# A nanobody against subunit F of an archaeal ATPase

The target was subunit F of the A1AO H+ ATPase from Thermoplasmatales, or possibly one domain of it.

Target sequence: MNNICVIGERELITGFKLIGIGDAFEFKDKNDVLRIFNAKKYKYIFLSQSTERYFNENELNILKSSIDPLVIFVPMPGISEEESVFELAKRILGIDIGD

Starting nanobody (VHH): QVQLVESGGGLVQAGGSLRLACIASGRTDSITEMAWFRQAPGKEREFVAAIFFNVPLTYYGESVKGRFTISRDNAKNTVYLQMNRLKPEDTAVYFCAARTPDDGYNPYRFDPDFWGQGTQVTVSS

The predicted pose of the binder on its target:
Amino acid sequence: MNNICVIGERELITGFKLIGIGDAFEFKDKNDVLRIFNAKKYKYIFLSQSTERYFNENELNILKSSIDPLVIFVPMPGISEEESVFELAKRILGIDIGD
Amino acid sequence: QVQLVESGGGLVQAGGSLRLACIASGRTDSITEMAWFRQAPGKEREFVAAIFFNVPLTYYGESVKGRFTISRDNAKNTVYLQMNRLKPEDTAVYFCAARTPDDGYNPYRFDPDFWGQGTQVTVSS
């Protein structure tokens, strides 16, 4: 099943929503991420890179080594960059890059 | 259609240990997570520990971290709670809970789909 979700800051999830990703969750707690991962509902999980600091080494290895779901860590641009996140999301998902 | 049956509760002296078991039956192949909660008289139900089925991870409430251990026997659909260095404050009814992802399930919140009837743990001083 080709299911995609995004987890992260409000700016990140807004950018992914703009390109049509409906399953977008604001990051609140690392255990919510692990629960989403464990449920095996999504094939691709786009996870804000800033969340890495909340995971211990074992948890991070599990997330980074997984191939189903595949966890993709997304670096965030700087402050007030909702438009930049929109362009980043388009590039990551391969949508209209030549636009 | 998951049934959860707890066992192993009882009376124990402070500093002692107990091991709770929760046996799942019915449509257990869809269970992705099992957990223990507890409720002391006059208090709200409190999260104790959880174990994920599809990734080798567990997590604990702060009040029990380091003293309690959750584990699982895959072959028996059984989850255990090893409770060490028990305190009178651990006195409560302990409930087993299970989560199954299905259509309409919100994976963002931990909200168990199934509950056992509970087992009493009483820790005397």

The site centered on a target helix bearing N31, L34, R35 and N38. The binder's CDR2 loop lay against this helix, with CDR1 and CDR3 adding contacts alongside. Residues are numbered sequentially along each chain, not by an antibody scheme.

Every structure and outcome here reflects a model's prediction of the interface rather than a laboratory measurement. Each trial made two changes to the binder and was compared with the template, the best design up to that point.

## CDR2 and the central helix

Trial 1 made F52I and N54D in CDR2 and scored far below the template. F52 had rested on target L34, R35 and N38, while N54 had hydrogen-bonded to N38. The variant could not be placed reliably. Losing the broad ring or trading an amide for a charge could each have been responsible.

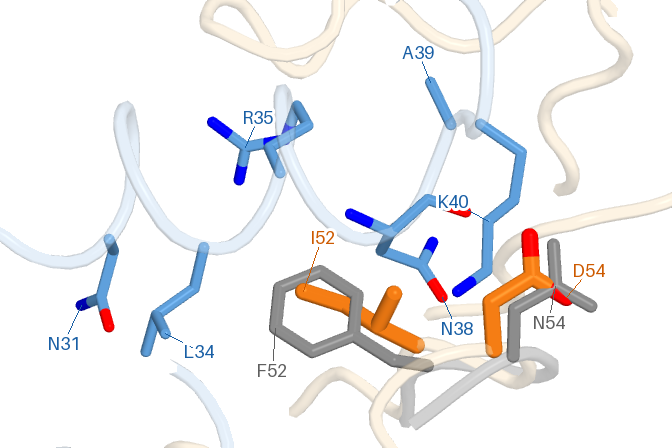
F52I and N54D laid onto the earlier pose near target L34, R35, N38 and K40, with old side chains gray, new ones orange and target residues blue. Here and below, any dashes link polar atoms that lie close in one sampled model; the text goes by what most predictions agree on, which may be fewer bonds.

Trial 2, F53T with N54Y in CDR2, scored about level with the template, which was kept. Position 53 only grazed target N38 in either form. Y54 lost asparagine's hydrogen bond to the N38 backbone but kept its own backbone bond and its packing on target N38 and K40. The lost bond therefore seemed dispensable.

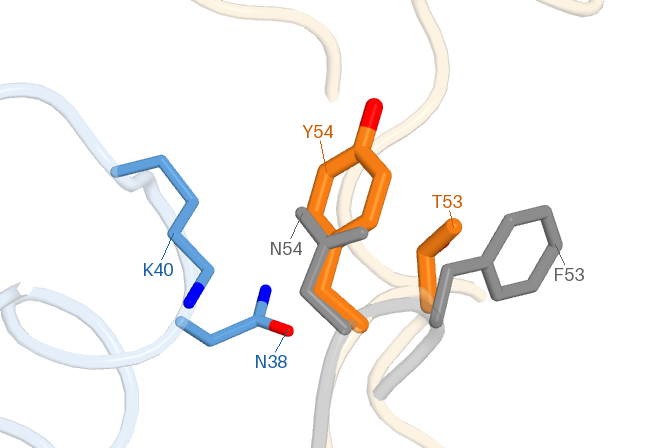
N54Y and F53T with target N38 and K40.

In trial 3, the CDR2 changes V55Q and Y59F scored far below the template. V55 had sat against target F37, N38 and I62, and Y59 had touched target N31 and hydrogen-bonded to R35. No dependable binding position emerged. Glutamine plausibly suited the largely hydrophobic patch poorly, and phenylalanine lacked the hydroxyl for the R35 bond.

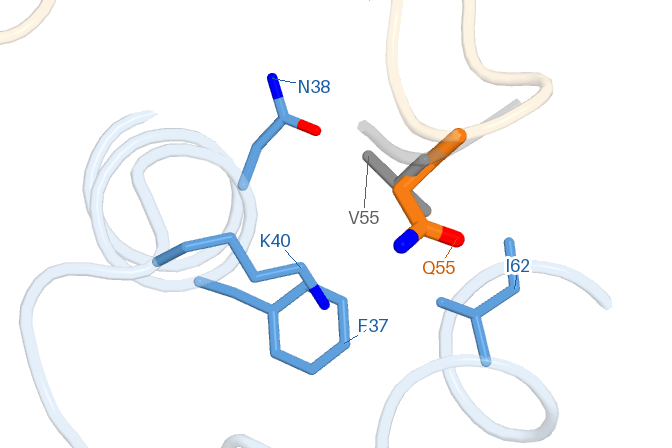
V55Q with target F37, N38, K40 and I62.

Trial 4 paired E33D in CDR1 with Y59L in CDR2 and also scored far below the template. Both original residues had engaged target R35, E33 by a salt bridge and Y59 by a hydrogen bond. Aspartate keeps the charge with less reach, and leucine has no hydroxyl. The docking became uncertain, perhaps because both links to the arginine suffered.

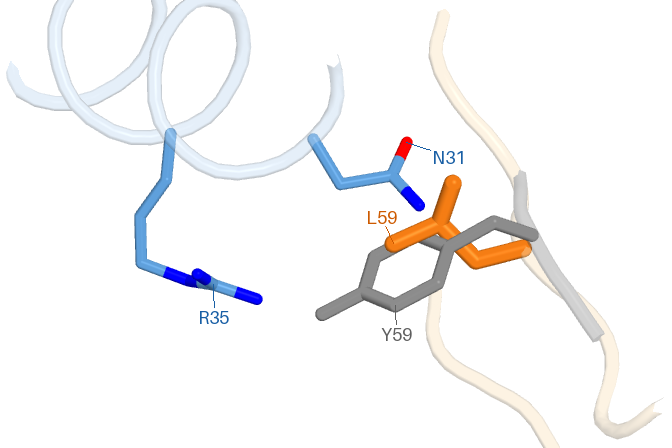
Y59L laid onto the earlier pose near target N31 and R35.

Trial 5 made V55I in CDR2 and G104L in CDR3, and the pair scored above the template. I55 still met target F37 and N38 and now reached L34. Its I62 contact and backbone bond to N38 were absent here but returned in later models. Position 104 had no consistent partner at this stage. The extra carbon at 55 may have filled the hydrophobic patch better, though neither change was tested alone. Both were carried forward.

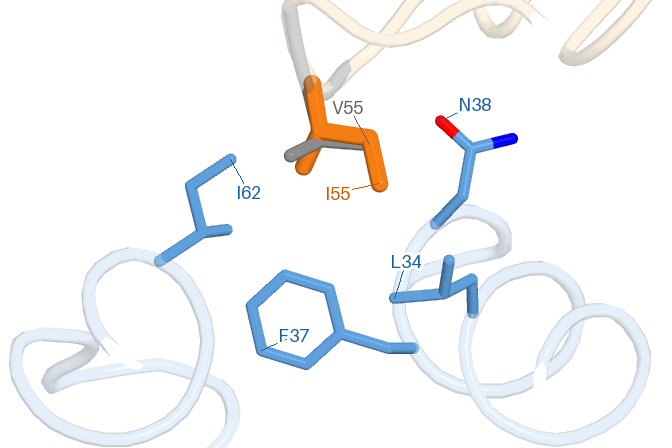
V55I with target L34, F37, N38 and I62.

With M34V in CDR1 and L57Y in CDR2, trial 6 scored above the template and replaced it. Binder position 34 stayed clear of the target. Y57 kept leucine's packing on target L34 and E59, gave up I62, and both touched and hydrogen-bonded to N31. A ring with a polar tip seemed suited to this mixed surface, although V34 could have acted indirectly. Binder T32 also gained target A39, while Y108 lost target E26.

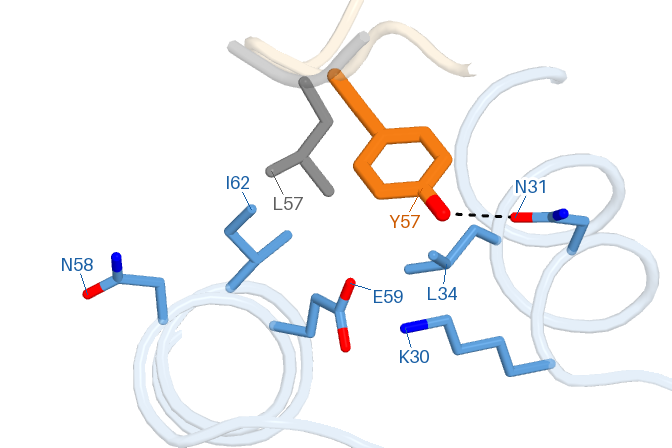
L57Y with target N31, L34, E59 and I62.

## CDR3 and the rim of the site

Trial 7 introduced F53L in CDR2 and F110L in CDR3, scoring below the template. Position 53 still only brushed target N38. F110 had touched target R35 at the start, but by now neither it nor leucine had a regular partner. The contacts did not explain the drop.

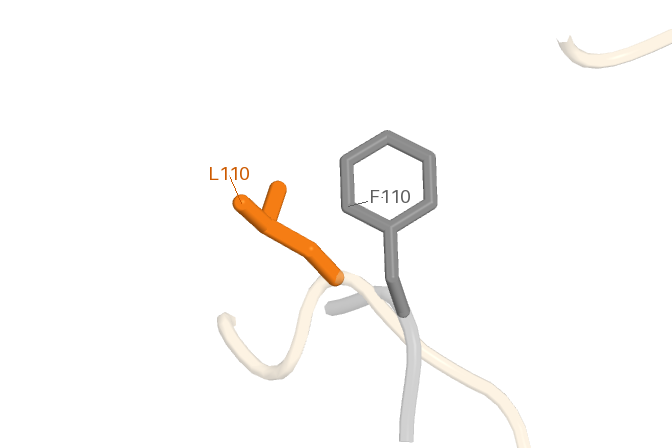
F110L, with no target residue close enough to be drawn.

The CDR3 changes P101W and N106W, in trial 8, scored about even with the template and were not kept. W101, like proline, only skimmed target A39 and K41. N106 had made no lasting contact, whereas W106 spread across target F25, R35, I36, A39 and K41, and binder P107 picked up target I36. The added contact brought no net benefit.

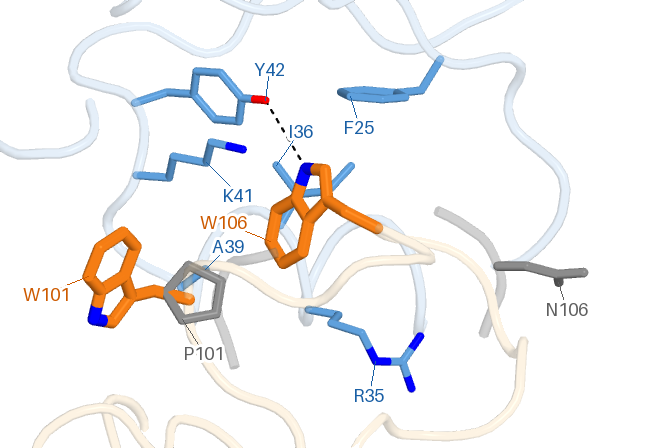
N106W and P101W, with the old binder laid onto the new pose, near target F25, R35, I36, A39 and K41.

Trial 9 combined I55E in CDR2 with Y108R in CDR3 and scored far below the template. I55 had nestled among target L34, F37, N38 and I62, while Y108 had hardly reached target K28. The model found no convincing arrangement. Burying a charge among hydrophobic side chains was the likelier cause, echoing the glutamine of trial 3.

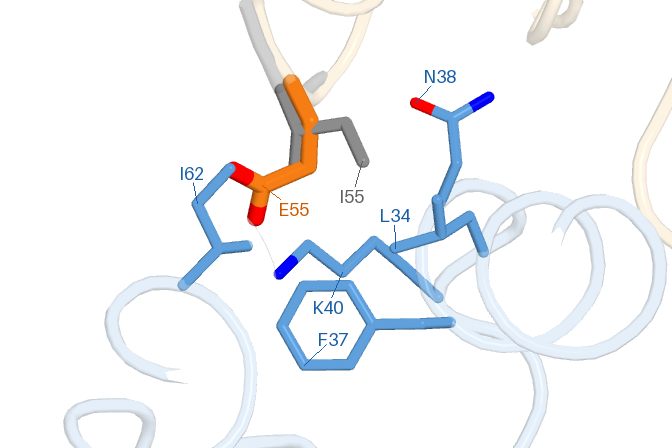
I55E laid onto the earlier pose near target L34, F37, N38 and I62.

Y105W and Y108W, both in CDR3, left trial 10 scoring on a par with the template, which stayed. Position 105 exchanged a hydrogen bond to target K41 for packing on target F25, and position 108 lost its faint touch on K28. This edge appeared to tolerate different aromatic residues.

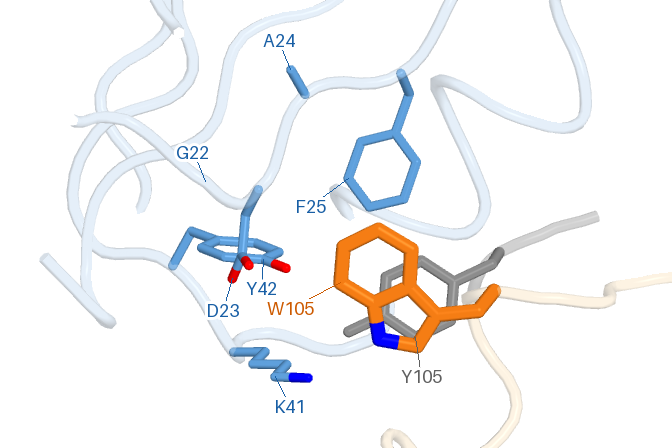
Y105W with target A24, F25, K41 and Y42.

Trial 11 made E33Q in CDR1 and P107D in CDR3, a pair that scored far below the template. E33 had formed the salt bridge to target R35, while P107 had no stable contact in this template. The variant lacked a well-defined placement. Glutamine has glutamate's length without its charge, so the missing ion pair was a likely cause, though replacing proline could also have reshaped CDR3.

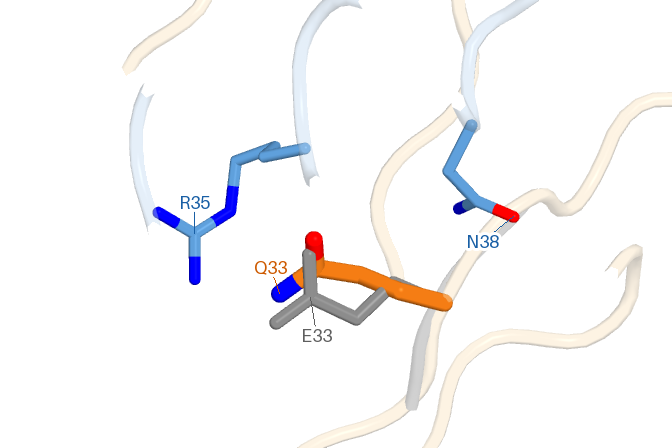
E33Q laid onto the earlier pose near target R35 and N38.

## Target N38 and the flanking surface

In trial 12, N54T in CDR2 and P101W in CDR3 scored far below the template. T54 kept both of asparagine's hydrogen bonds to target N38 and added another, but of the packing partners retained only K40. W101 just grazed target A39. Binder I55 lost target L34, while Y108 gained packing on target F25 and a bond to the E26 backbone. Since W101 had been tolerated in trial 8, albeit with another partner, threonine was the stronger suspect despite its extra bond.

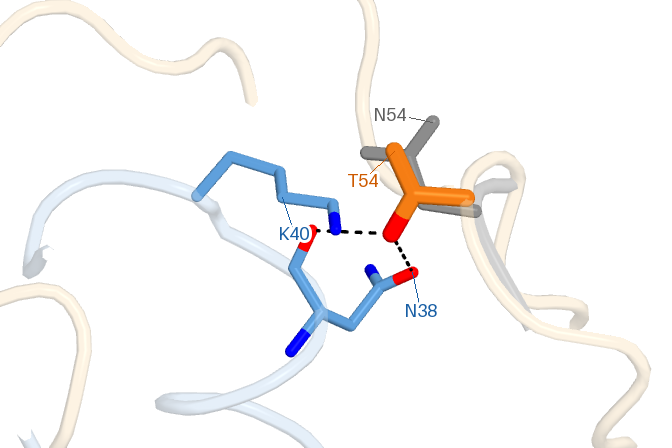
N54T with target N38 and K40.

Trial 13 made N54I in CDR2 and the reversion L104G in CDR3, and scored far below the template. I54 kept the same contacts with target N38 and K40 that Y54 had. L104 had by now settled onto target A39 and K41, packing that glycine largely lost, although binder Y105 gained target R35, I36 and A39. Either change could have been costly. Isoleucine and threonine both branch next to the backbone, unlike asparagine and tyrosine, and that may have strained CDR2.

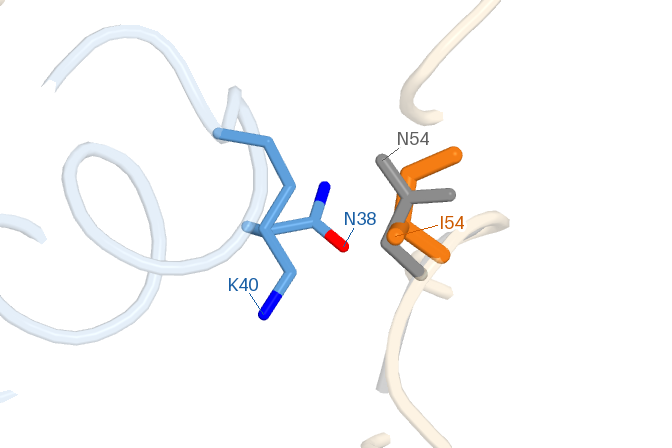
N54I with target N38 and K40.

Trial 14 placed N106Y and D113A in CDR3 and scored above the template, so both were carried forward. Where N106 had lacked a partner, Y106 lay against target K17, A24 and F25 and hydrogen-bonded to K17. Position 113 stayed off the target. Tyrosine may have found a more specific fit than the tryptophan of trial 8, which reached F25 but not K17. An indirect contribution from A113 could not be excluded.

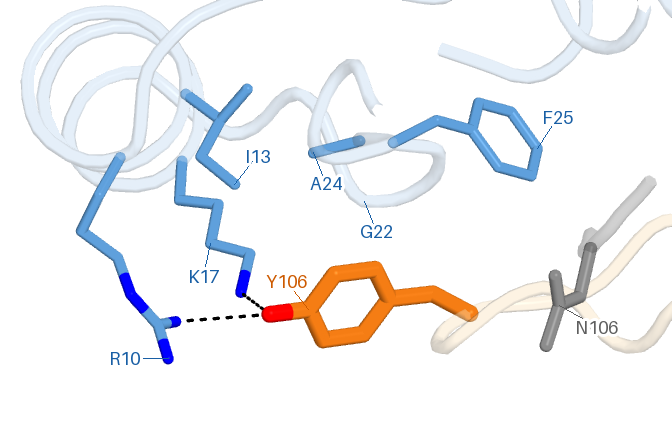
N106Y, with the old binder laid onto the new pose, near target K17, A24 and F25.

## The helix face at target L34 and R35

Trial 15, F52W in CDR2 with P101V in CDR3, scored far below the template. W52 still met target L34, R35 and N38, and position 101 remained marginal, but the binder shifted. The salt bridge from E33 to target R35 disappeared, as did the Y57 hydrogen bond and Y59 packing at target N31. The larger ring may have pushed these neighbors out of register.

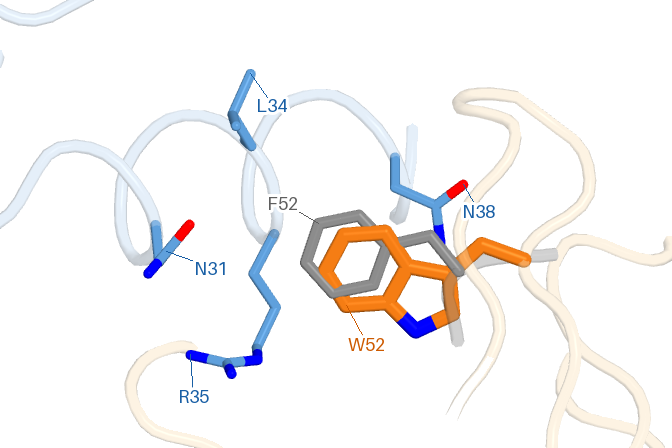
F52W with target N31, L34, R35 and N38.

The CDR1 changes T32D and E33Q of trial 16 scored far below the template. T32 had touched target A39 and bonded through its backbone to N38, and E33 had lain against target R35 in the salt bridge. No reliable complex was predicted. An acid one position away evidently did not rescue E33Q, and it may have been harmful itself.

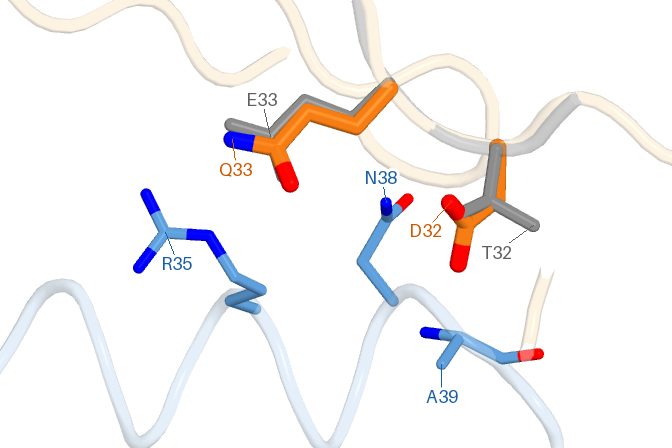
T32D and E33Q laid onto the earlier pose near target R35, N38 and A39.

For trial 17, F52L in CDR2 and Y108I in CDR3 scored below the template. L52 kept the partners of phenylalanine, target L34, R35 and N38, but probably covered them less fully. Position 108 lost its packing on target D32 and only brushed R35, so the cost may have been shared.

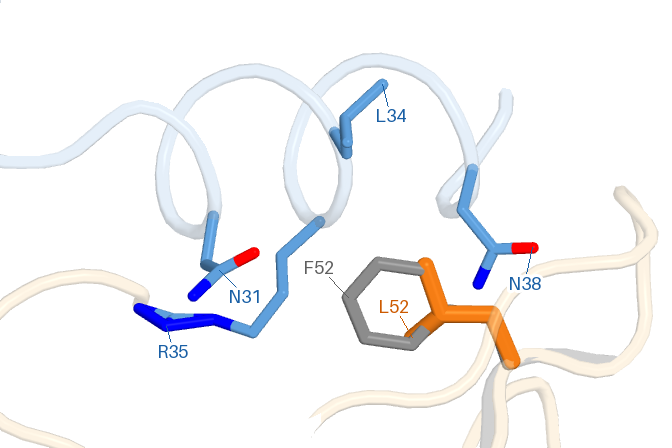
F52L with target N31, L34, R35 and N38.

Trial 18 made F52H and Y57K in CDR2 and scored far below the template. F52 had covered target L34, R35 and N38, and Y57 had spanned target N31, L34 and E59. The variant's position could not be resolved. Both changes put more polar side chains against L34, which probably outweighed any attraction between the lysine and target E59.

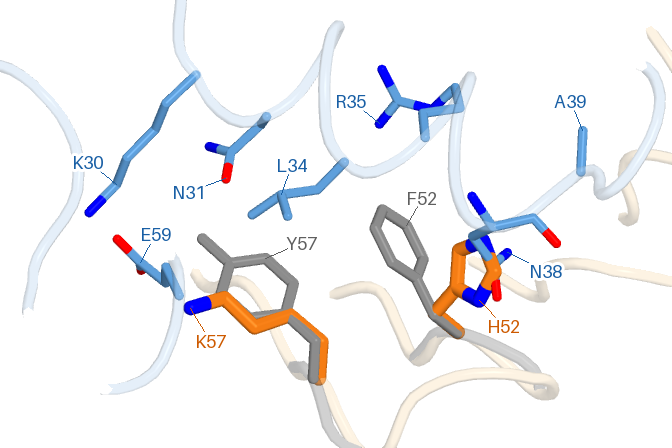
Y57K and F52H laid onto the earlier pose near target N31, L34, R35, N38 and E59.

## The resulting complex

The best design came from trial 14 and carried M34V, V55I, L57Y, G104L, N106Y and D113A. It scored far above the starting nanobody, with a confidently predicted interface.

Final sequence: QVQLVESGGGLVQAGGSLRLACIASGRTDSITEVAWFRQAPGKEREFVAAIFFNIPYTYYGESVKGRFTISRDNAKNTVYLQMNRLKPEDTAVYFCAARTPDDLYYPYRFDPAFWGQGTQVTVSS

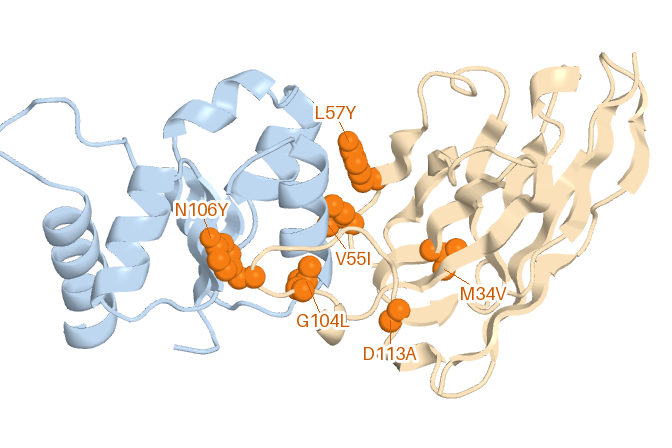
The whole final complex, with the target pale blue, the binder pale orange and the side chains that differ from the start as orange spheres.

## What this target wants

Because changes came in pairs, these preferences are inferences. The predictions favored meeting target R35 with a full-length acid at binder 33 and a tyrosine hydroxyl at 59. Around target L34, they favored phenylalanine at 52, isoleucine at 55 and tyrosine at 57, which also bonded to target N31. Target N38 was held by backbone bonds from binder 32, 54 and 55, with asparagine or tyrosine accepted at 54. In CDR3, they favored leucine at 104 against target I36, A39 and K41, and tyrosine at 106 reaching target K17, A24 and F25.

The predictions argued against shortening or neutralizing binder E33, removing the Y59 hydroxyl, replacing F52, or putting lysine at 57. They also disfavored polar or charged side chains at 55, and aspartate or a residue branched next to the backbone at 54. Extra contacts or hydrogen bonds did not by themselves make a better design.